Changes to an antibody Fv against mitochondrial Rho GTPase 1-A-like

The target was mitochondrial Rho GTPase 1-A-like from Percomorphaceae, possibly a single domain of it: PQLTCVSFLLQLKLSCIKALTRIFKITDLDNDGILNDNELNFFQRTCFNTPLAPQALEDVKNVVRRNMADGVKDNGLTLKGFLFLHTLFIQRGRHETTWTVLRRFGYDDDLELTQEYLFPM

The starting Fv, numbered sequentially along each chain, was: VH: EVQLVESGGGLVQPGGSLRLSCAASGFTSGYYYMHWVRQAPGKGLEWVARINGAFGITRYADSVKGRFTISADTSKNTAYLQMNSLRAEDTAVYYCSRDYSQELGILGVWGQGTLVTVSS VL: DIQMTQSPSSLSASVGDRVTITCRASQDNVLLVAWYQQKPGKAPKLLIYSSTILKSGVPSRFSGSRSGTDFTLTISSLQPEDFATYYCQQDLDDHLTFGQGTKVEIK

This is the structural model for those sequences.
């Protein structure tokens, strides 16, 4: 049983990592590799219809900063930080948070971009 | 100011039902997680249930699964705990708590609690 | 299910004492532990999150640490307002689990 989950887990992680990496790059409006507070709150409004309160945003960054090397830079989230945060959500049973983000950016249940998203009328 | 206020506690006979409410104020609306945590007299904290208020995704402690139902009305910024088939061991102060950083499950905001007594 | 075994269940201490409370997780993948303070008749208050991060507004005499599966809350110099019950908490997987609590009493 030791290696069965590793193959399945790696396959699922690669597809999810690829999708979340695309989402990170879309959210990084100034293309500096860092999601600043404005980009993070725009992202939050886009996905969840509300920004985070300033203290909540700082606590999120503190958790990332403490637990992922290079997860926060210049007081913003890096790609590593962004991916780590979604890893935490899944580990804590909050899969709907990550799937809300994925669906908002056009992914279906198989992590494929929907026809409507790719080819809007 | 961020506040949570529980209501609906009281005295009820075994086998009875109660509905608790947790009204939130001072939060921006939208995506959130709400928890119920209970504490029997003289005992420690016991997590009861959680809900994602935006999607209605729920989780329950094994001790209450099948008897309790957590729900939310996002338009009223209120969560509920429907407690059915109550037992003496359900006697406790019931707290609601909200994750103030909606994604991390940090129970940073708590209500004052409401007492439920299940006794013949 | 993940168990959080908290010790001691109670302790007596004097103002100025250094107090240490420990929680042990039953699994080694538990990373994020919160610590709460509760006074009689009041709701719990968050002190520490992510095992080591002090909540804003909490006095610096409180600190948290982790060594493997052992999580520790330390009060470096106990004050009169610190006599209370303390709980650890984890939320790995679908469930939240609290430790049994540690009552800190005046000696």
């Amino acid at each position: 049983p030791q290696l069965t989950c590793v193959s399945f887990l790696l396959q699922l992680k690669l597809s999810c990592i690829k999708a979340l990496t695309r989402i990170f790059k879309i959210t990084d409006l100034d293309n500096d590799g860092i999601l600043n507070d404005n980009e993070l709150n725009f992202f939050q409004r886009t996905c969840f219809n509300t920004p985070l309160a300033p203290q909540a945003l700082e606590d999120v960054k503190n958790v990332v900063r403490r637990n992922m090397a290079d997860g926060v830079k210049d007081n913003g989230l890096t790609l590593k930080g962004f991916l780590f945060l979604h890893t935490l959500f899944i580990q804590r049973g909050r899969h709907e948070t990550t799937w809300t983000v994925l669906r908002r950016f056009g992914y279906d249940d198989d992590l494929e971009l929907t026809q409507e998203y790719l080819f809007p009328m | 100011e961020v506040q949570l206020v529980e209501s609906g506690g009281g005295l009820v006979q075994p086998g009875g039902s109660l509905r608790l409410s947790c009204a939130a104020s001072g939060f921006t609306s939208g995506y959130y997680y709400m928890h119920w945590v209970r504490q029997a007299p003289g005992k420690g904290l016991e997590w009861v249930a959680r809900i994602n208020g935006a999607f209605g995704i729920t989780r329950y402690a094994d001790s209450v699964k099948g008897r309790f139902t957590i729900s939310a009305d996002t338009s009223k910024n209120t969560a509920y705990l429907q407690m059915n088939s109550l037992r003496a061991e359900d006697t406790a102060v019931y707290y609601c708590s909200r994750d103030y950083s909606q994604e991390l499950g940090i129970l940073g905001v708590w209500g004052q609690g409401t007492l439920v007594t299940v006794s013949s | 299910d993940i168990q959080m075994t908290q010790s001691p269940s109670s302790l007596s201490a004097s103002v100025g004492d250094r107090v240490t409370i420990t929680c042990r997780a039953s699994q080694d993948n538990v990373l994020l532990v919160a610590w709460y303070q509760q006074k009689p008749g009041k709701a719990p208050k968050l002190l520490i999150y992510s095992s080591t991060i002090l909540k804003s507004g909490v006095p610096s005499r409180f600190s948290g640490s982790r060594s493997g599966t052992d999580f520790t809350l330390t009060i470096s110099s106990l004050q009169p307002e610190d006599f209370a019950t303390y709980y650890c908490q984890q939320d790995l997987d679908d469930h939240l689990t609290f430790g049994q609590g540690t009552k800190v009493e005046i000696k």

All structures and changes in binding were predicted computationally, and none was confirmed by measurement.

The first mutant had phenylalanine in place of heavy Tyr33 and leucine in place of light Ser50. The tyrosine, in CDR-H1, lay against target Arg94 and hydrogen-bonded to Glu96 and Thr97; the serine, in CDR-L2, bonded to target Asn67. The pair probably left the Fv binding far less tightly, by prediction. The model could not settle on a complex. Both changes removed a bonding hydroxyl, and either could have been responsible.

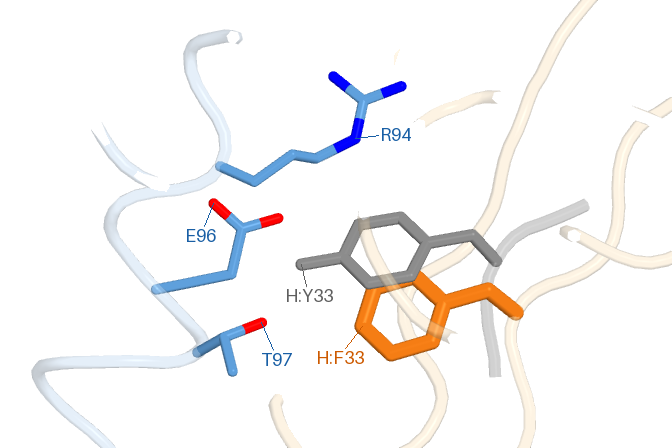
Phenylalanine in place of heavy Tyr33 near target Arg94, Glu96 and Thr97, with the old side chain gray, the new one orange and the target blue. Dashes in these pictures mark polar contacts in a single prediction; the text goes by what most predictions agree on, which may be fewer bonds.

Threonine in place of light Ser50, the partner of target Asn67, was then tried alone. Scoring suggested much poorer predicted binding, again without a reliable complex. Threonine keeps the hydroxyl and adds only a methyl, so I suspect there was little room here, which could also have hurt the leucine.

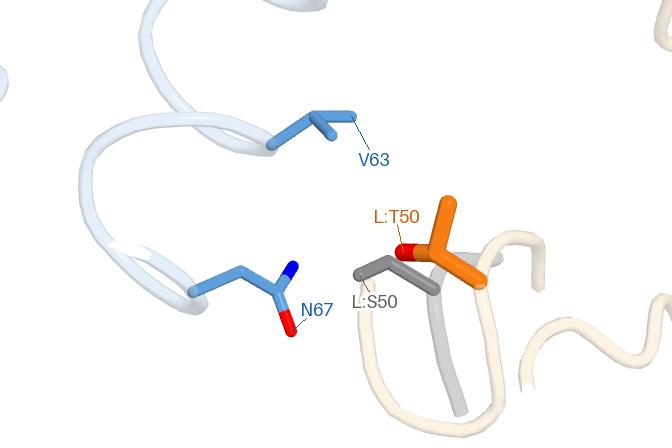
Threonine in place of light Ser50, with target Val63 and Asn67.

Next came leucine in place of heavy Glu103 and glycine in place of light Asp93. The CDR-H3 glutamate rested on target Phe89 and Thr97, while the CDR-L3 aspartate made a backbone-to-backbone bond with target Gln91. Modelled in complex, this mutant seemed a stronger binder, and it became the working design. Leu103 met target Leu52 and Phe89, its backbone bonding to Arg94, and Gly93 kept the Gln91 bond. Taking a charge off a hydrophobic patch was a plausible benefit, although neither change was tested separately.

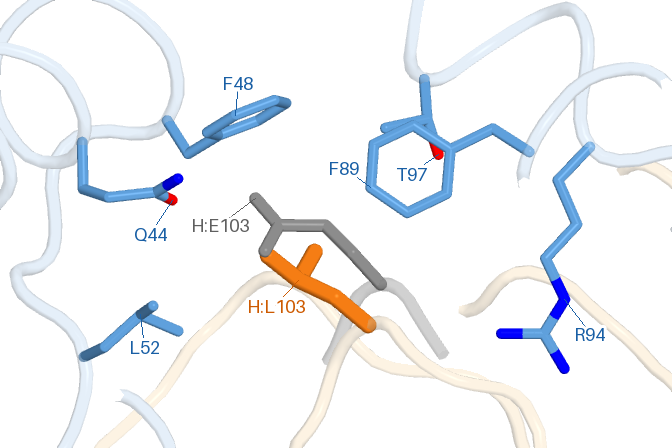
Leucine in place of heavy Glu103, with target Phe48, Leu52, Phe89 and Arg94.

Alanine in place of heavy Ser29 was paired with valine in place of light Tyr49. The serine only grazed target Thr50, whereas the framework tyrosine covered target Asp59 and Val63 and bonded to the aspartate. The computed result was a large loss of binding relative to the working design. No dependable complex emerged. The tyrosine had more to lose, making it the likelier cause.

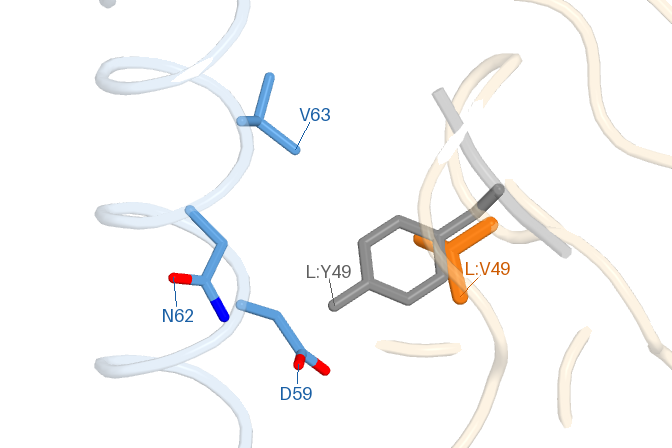
Valine in place of light Tyr49, with target Asp59, Asn62 and Val63.

Another mutant had serine in place of heavy Tyr31, which touched target Phe48 and bonded to Thr97, and asparagine in place of light Leu92, which leaned on target Gln91. Carrying these, the modelled complex appeared much less stable than the working design's. Both new side chains made only glancing contact, and heavy Arg50 lost its bonds to the target backbone. Small polar residues presumably could not replace the buried surface.

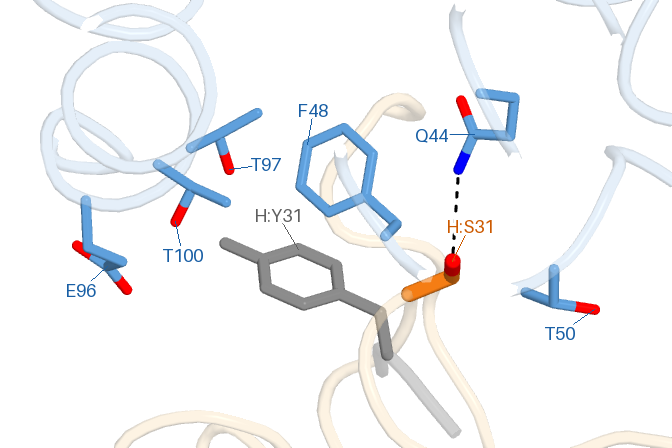
Serine in place of heavy Tyr31, with target Phe48, Thr50 and Thr97.

Asparagine in place of heavy Ile57 altered a CDR-H2 residue resting on target Glu96. This probably left predicted binding about as tight, and the isoleucine stayed. Asparagine kept the contact, and heavy Arg59 picked up the backbone of target Gly93. The position apparently did not need to be hydrophobic.

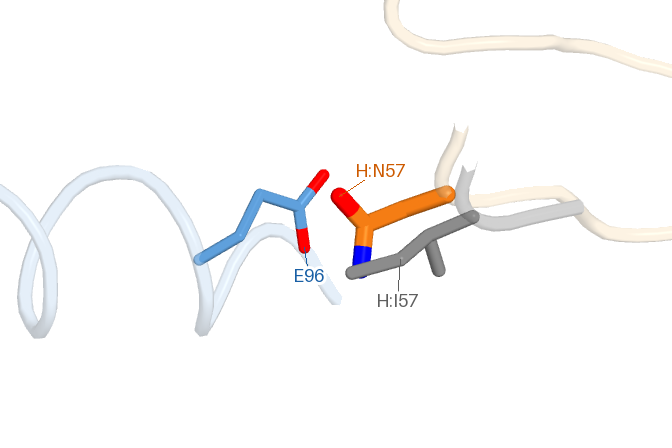
Asparagine in place of heavy Ile57, beside target Glu96.

The light chain then received tyrosine in place of Ile53, which lay across target Asn62, Val63 and Arg66, and phenylalanine in place of Leu92, next to target Gln91. Scoring pointed to far poorer predicted binding. Phe92 still touched Gln91. Tyr53 bonded to the Asn62 backbone but left Val63, and light Ser50 lost target Asn67, so the ring may have fitted that helix less well than isoleucine.

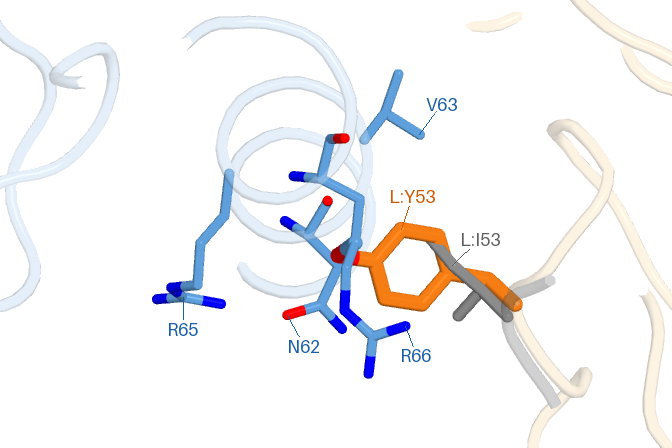
Tyrosine in place of light Ile53, with target Asn62, Val63 and Arg66.

In the heavy chain, valine in place of Thr28 accompanied serine in place of Arg50. The threonine skimmed target Thr50; the arginine bonded to the backbone of target Arg92 and Gly93, close to the like charge of Arg94. In the modelled complex this seemed a weaker binder. Neither replacement held a lasting contact, suggesting that the arginine's bonds were worth more than any repulsion cost.

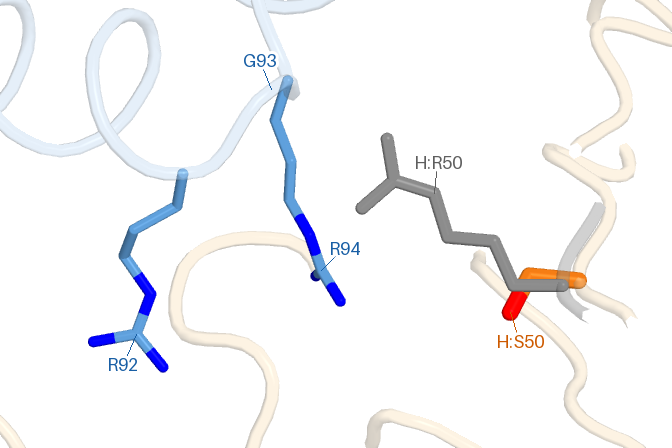
Serine in place of heavy Arg50, with target Arg92, Gly93 and Arg94.

Tryptophan in place of light Leu32 came with asparagine in place of light Asp91. The CDR-L1 leucine touched target Leu88 and Arg92, and the aspartate formed a salt bridge with that arginine. Computed binding fell far below the working design's. Trp32 reached target Asn67, Phe84 and Leu88, but light Ser50 lost Asn67, and neutral Asn91 could only rest against Arg92. Crowding and the missing charge may both have mattered.

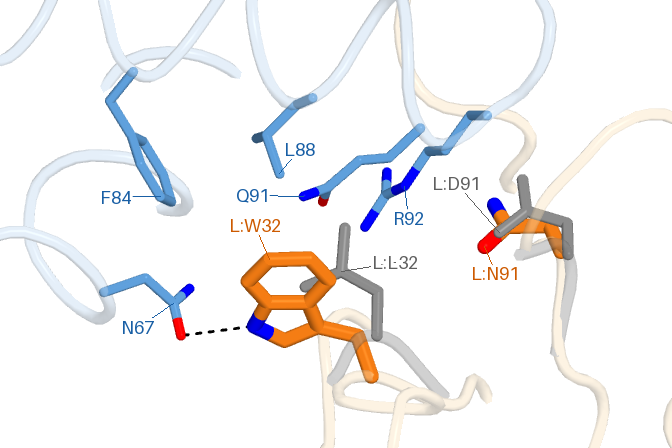
Tryptophan in place of light Leu32 and asparagine in place of light Asp91, with target Asn67, Phe84, Leu88 and Arg92.

Glutamine in place of heavy Tyr33, the partner of target Arg94, Glu96 and Thr97, was combined with tyrosine in place of light Leu32, over target Leu88 and Arg92. With these aboard, the predicted complex appeared much less stable. Tyr32 kept the leucine's contacts, while Gln33 hardly reached the target and made none of the old hydrogen bonds. I would suspect the loss of Tyr33 first.

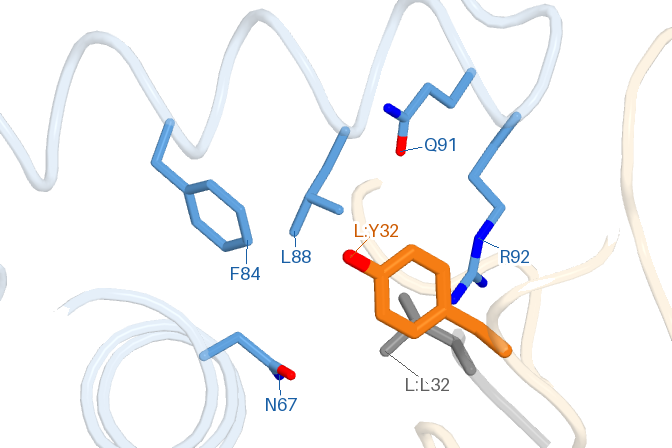
Tyrosine in place of light Leu32, with target Leu88, Gln91 and Arg92.

The following mutant had serine in place of light Tyr49, which covered target Asp59 and Val63, and glycine in place of light Ser56, which brushed target Gln55. These probably left the modelled Fv binding less tightly. Ser49 scarcely reached Asp59, Gly56 made no stable contact, and light Ser50 lost its bond to target Asn67. As with valine, a short side chain seemed unable to stand in for Tyr49.

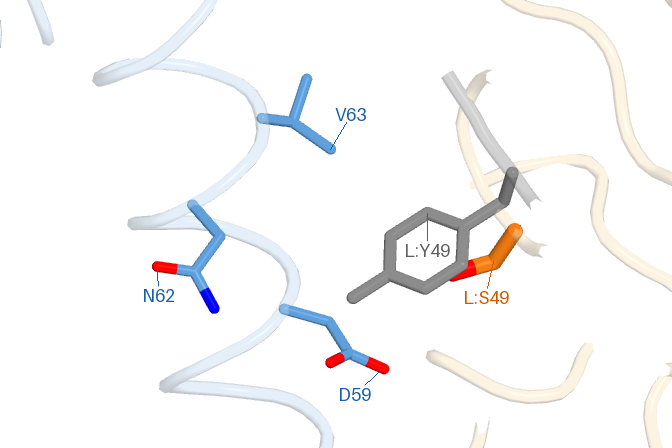
Serine in place of light Tyr49, with target Asp59, Asn62 and Val63.

Arginine in place of heavy Phe55 changed a CDR-H2 residue lying on target Glu96 and Thr100. Scoring suggested better predicted binding, and the change joined the working design. The arginine stayed against Glu96 and hydrogen-bonded to Thr100. A long, positive donor plausibly suited this polar, acidic spot better than a bare ring.

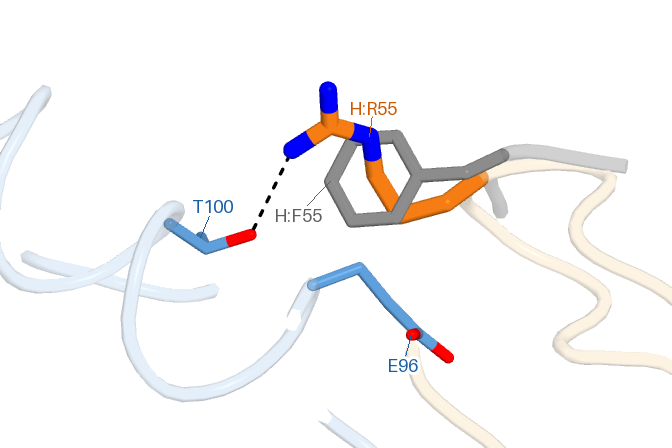
Arginine in place of heavy Phe55, with target Glu96 and Thr100.

Glutamate in place of light Asp91 lengthened the acid paired with target Arg92. Modelled with the target, the mutant seemed no different as a binder, and it was set aside. Glu91 bridged to both Arg92 and Arg94, while heavy Leu103 lost touch with target Val60. Either acid apparently served.

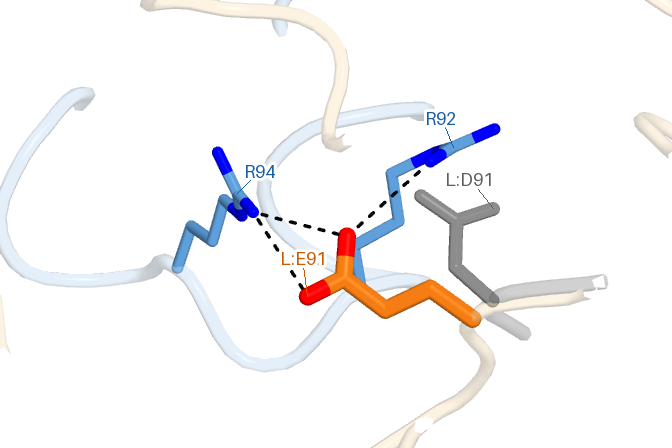
Glutamate in place of light Asp91, with target Arg92 and Arg94.

Phenylalanine in place of heavy Arg50 was tried with histidine in place of light Asp94. The arginine bonded to the backbone of target Arg92 and Gly93, and the aspartate just grazed Gly93. The predicted result was a loss of binding against the working design. His94 met target Arg94 and bonded to Glu96, but Phe50 found no steady partner and heavy Tyr31 left target Thr97. Like serine, phenylalanine could not supply the arginine's bonds, which may explain the loss.

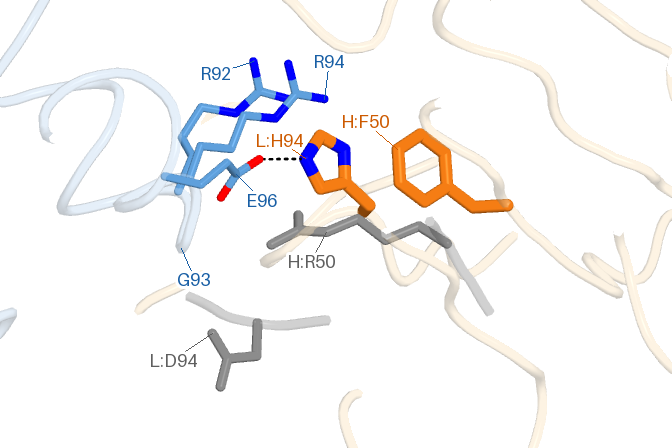
Phenylalanine in place of heavy Arg50 and histidine in place of light Asp94, with target Arg92, Gly93, Arg94 and Glu96.

Tyrosine in place of heavy Asn52, which bonded to target Glu96, was combined with glutamate in place of light Asp91, the partner of target Arg92. Carrying both, the computed complex appeared more stable, and this became the working design. Tyr52 lay on Glu96 and bonded to Thr100, and Glu91 kept the Arg92 bridge. The Fv shifted, with heavy Tyr31 and Tyr33 leaving target Thr97, Tyr31 meeting Thr100, and heavy Phe27 reaching target Thr50. Since glutamate alone had been neutral, the tyrosine probably drove the gain.

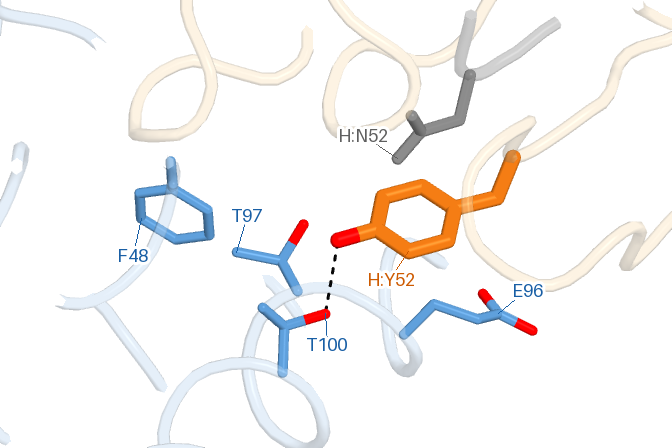
Tyrosine in place of heavy Asn52, with target Phe48, Glu96, Thr97 and Thr100.

Leucine in place of heavy Arg55 came with methionine in place of light Gly93. After the shift, the arginine sat near the like-charged target Arg103, while the glycine still bonded to the Gln91 backbone. The pair probably weakened predicted binding. Leu55 rested on target Glu96 and Met93 kept the backbone bond, so the contacts did not explain the drop.

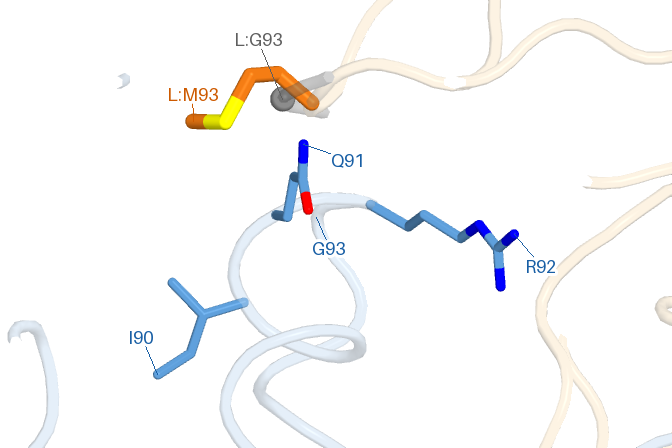
Methionine in place of light Gly93, with target Gln91, Arg92 and Gly93.

The best design therefore carried heavy Tyr52, Arg55 and Leu103 with light Glu91 and Gly93. It had a confidently modelled interface and was predicted to bind far better than the start: VH: EVQLVESGGGLVQPGGSLRLSCAASGFTSGYYYMHWVRQAPGKGLEWVARIYGARGITRYADSVKGRFTISADTSKNTAYLQMNSLRAEDTAVYYCSRDYSQLLGILGVWGQGTLVTVSS VL: DIQMTQSPSSLSASVGDRVTITCRASQDNVLLVAWYQQKPGKAPKLLIYSSTILKSGVPSRFSGSRSGTDFTLTISSLQPEDFATYYCQQELGDHLTFGQGTKVEIK

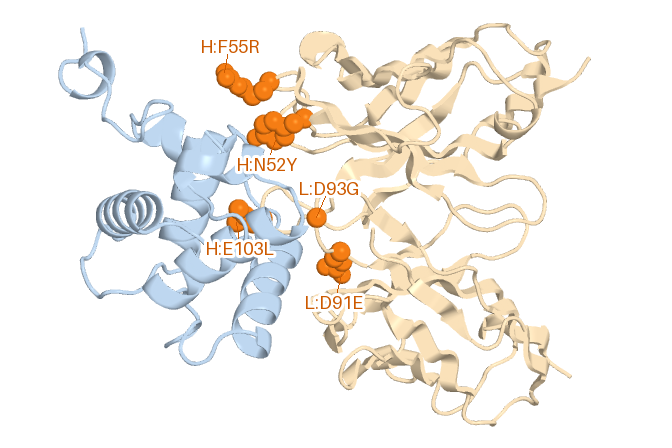
The final complex, with the target pale blue, the Fv pale orange and the changed side chains as orange spheres.

The predictions favored leucines at heavy 103 and 104, over the hydrophobic surface of target Phe48, Leu52, Val60, Val63 and Phe89. Around target Glu96 and Thr100, they favored large side chains able to hydrogen-bond, namely tyrosines at heavy 31, 33 and 52 and arginine at 55, with heavy 57 more tolerant. The stretch from target Gln91 to Arg94 suited an acid at light 91, leucine at light 92, glycine at light 93, and heavy Arg50 to bond with its backbone. Along the helix from target Asp59 to Asn67, the models preferred light Tyr49, Ile53 and a small Ser50, which ended up bonded to target Arg92.

They argued against enlarging light Ser50, shortening the interface tyrosines, removing heavy Arg50 or the light 91 charge, and putting aromatic rings at light 32, 53 or 92. Only the Ser50 warning rested on an isolated change; the rest came from pairs and were less certain.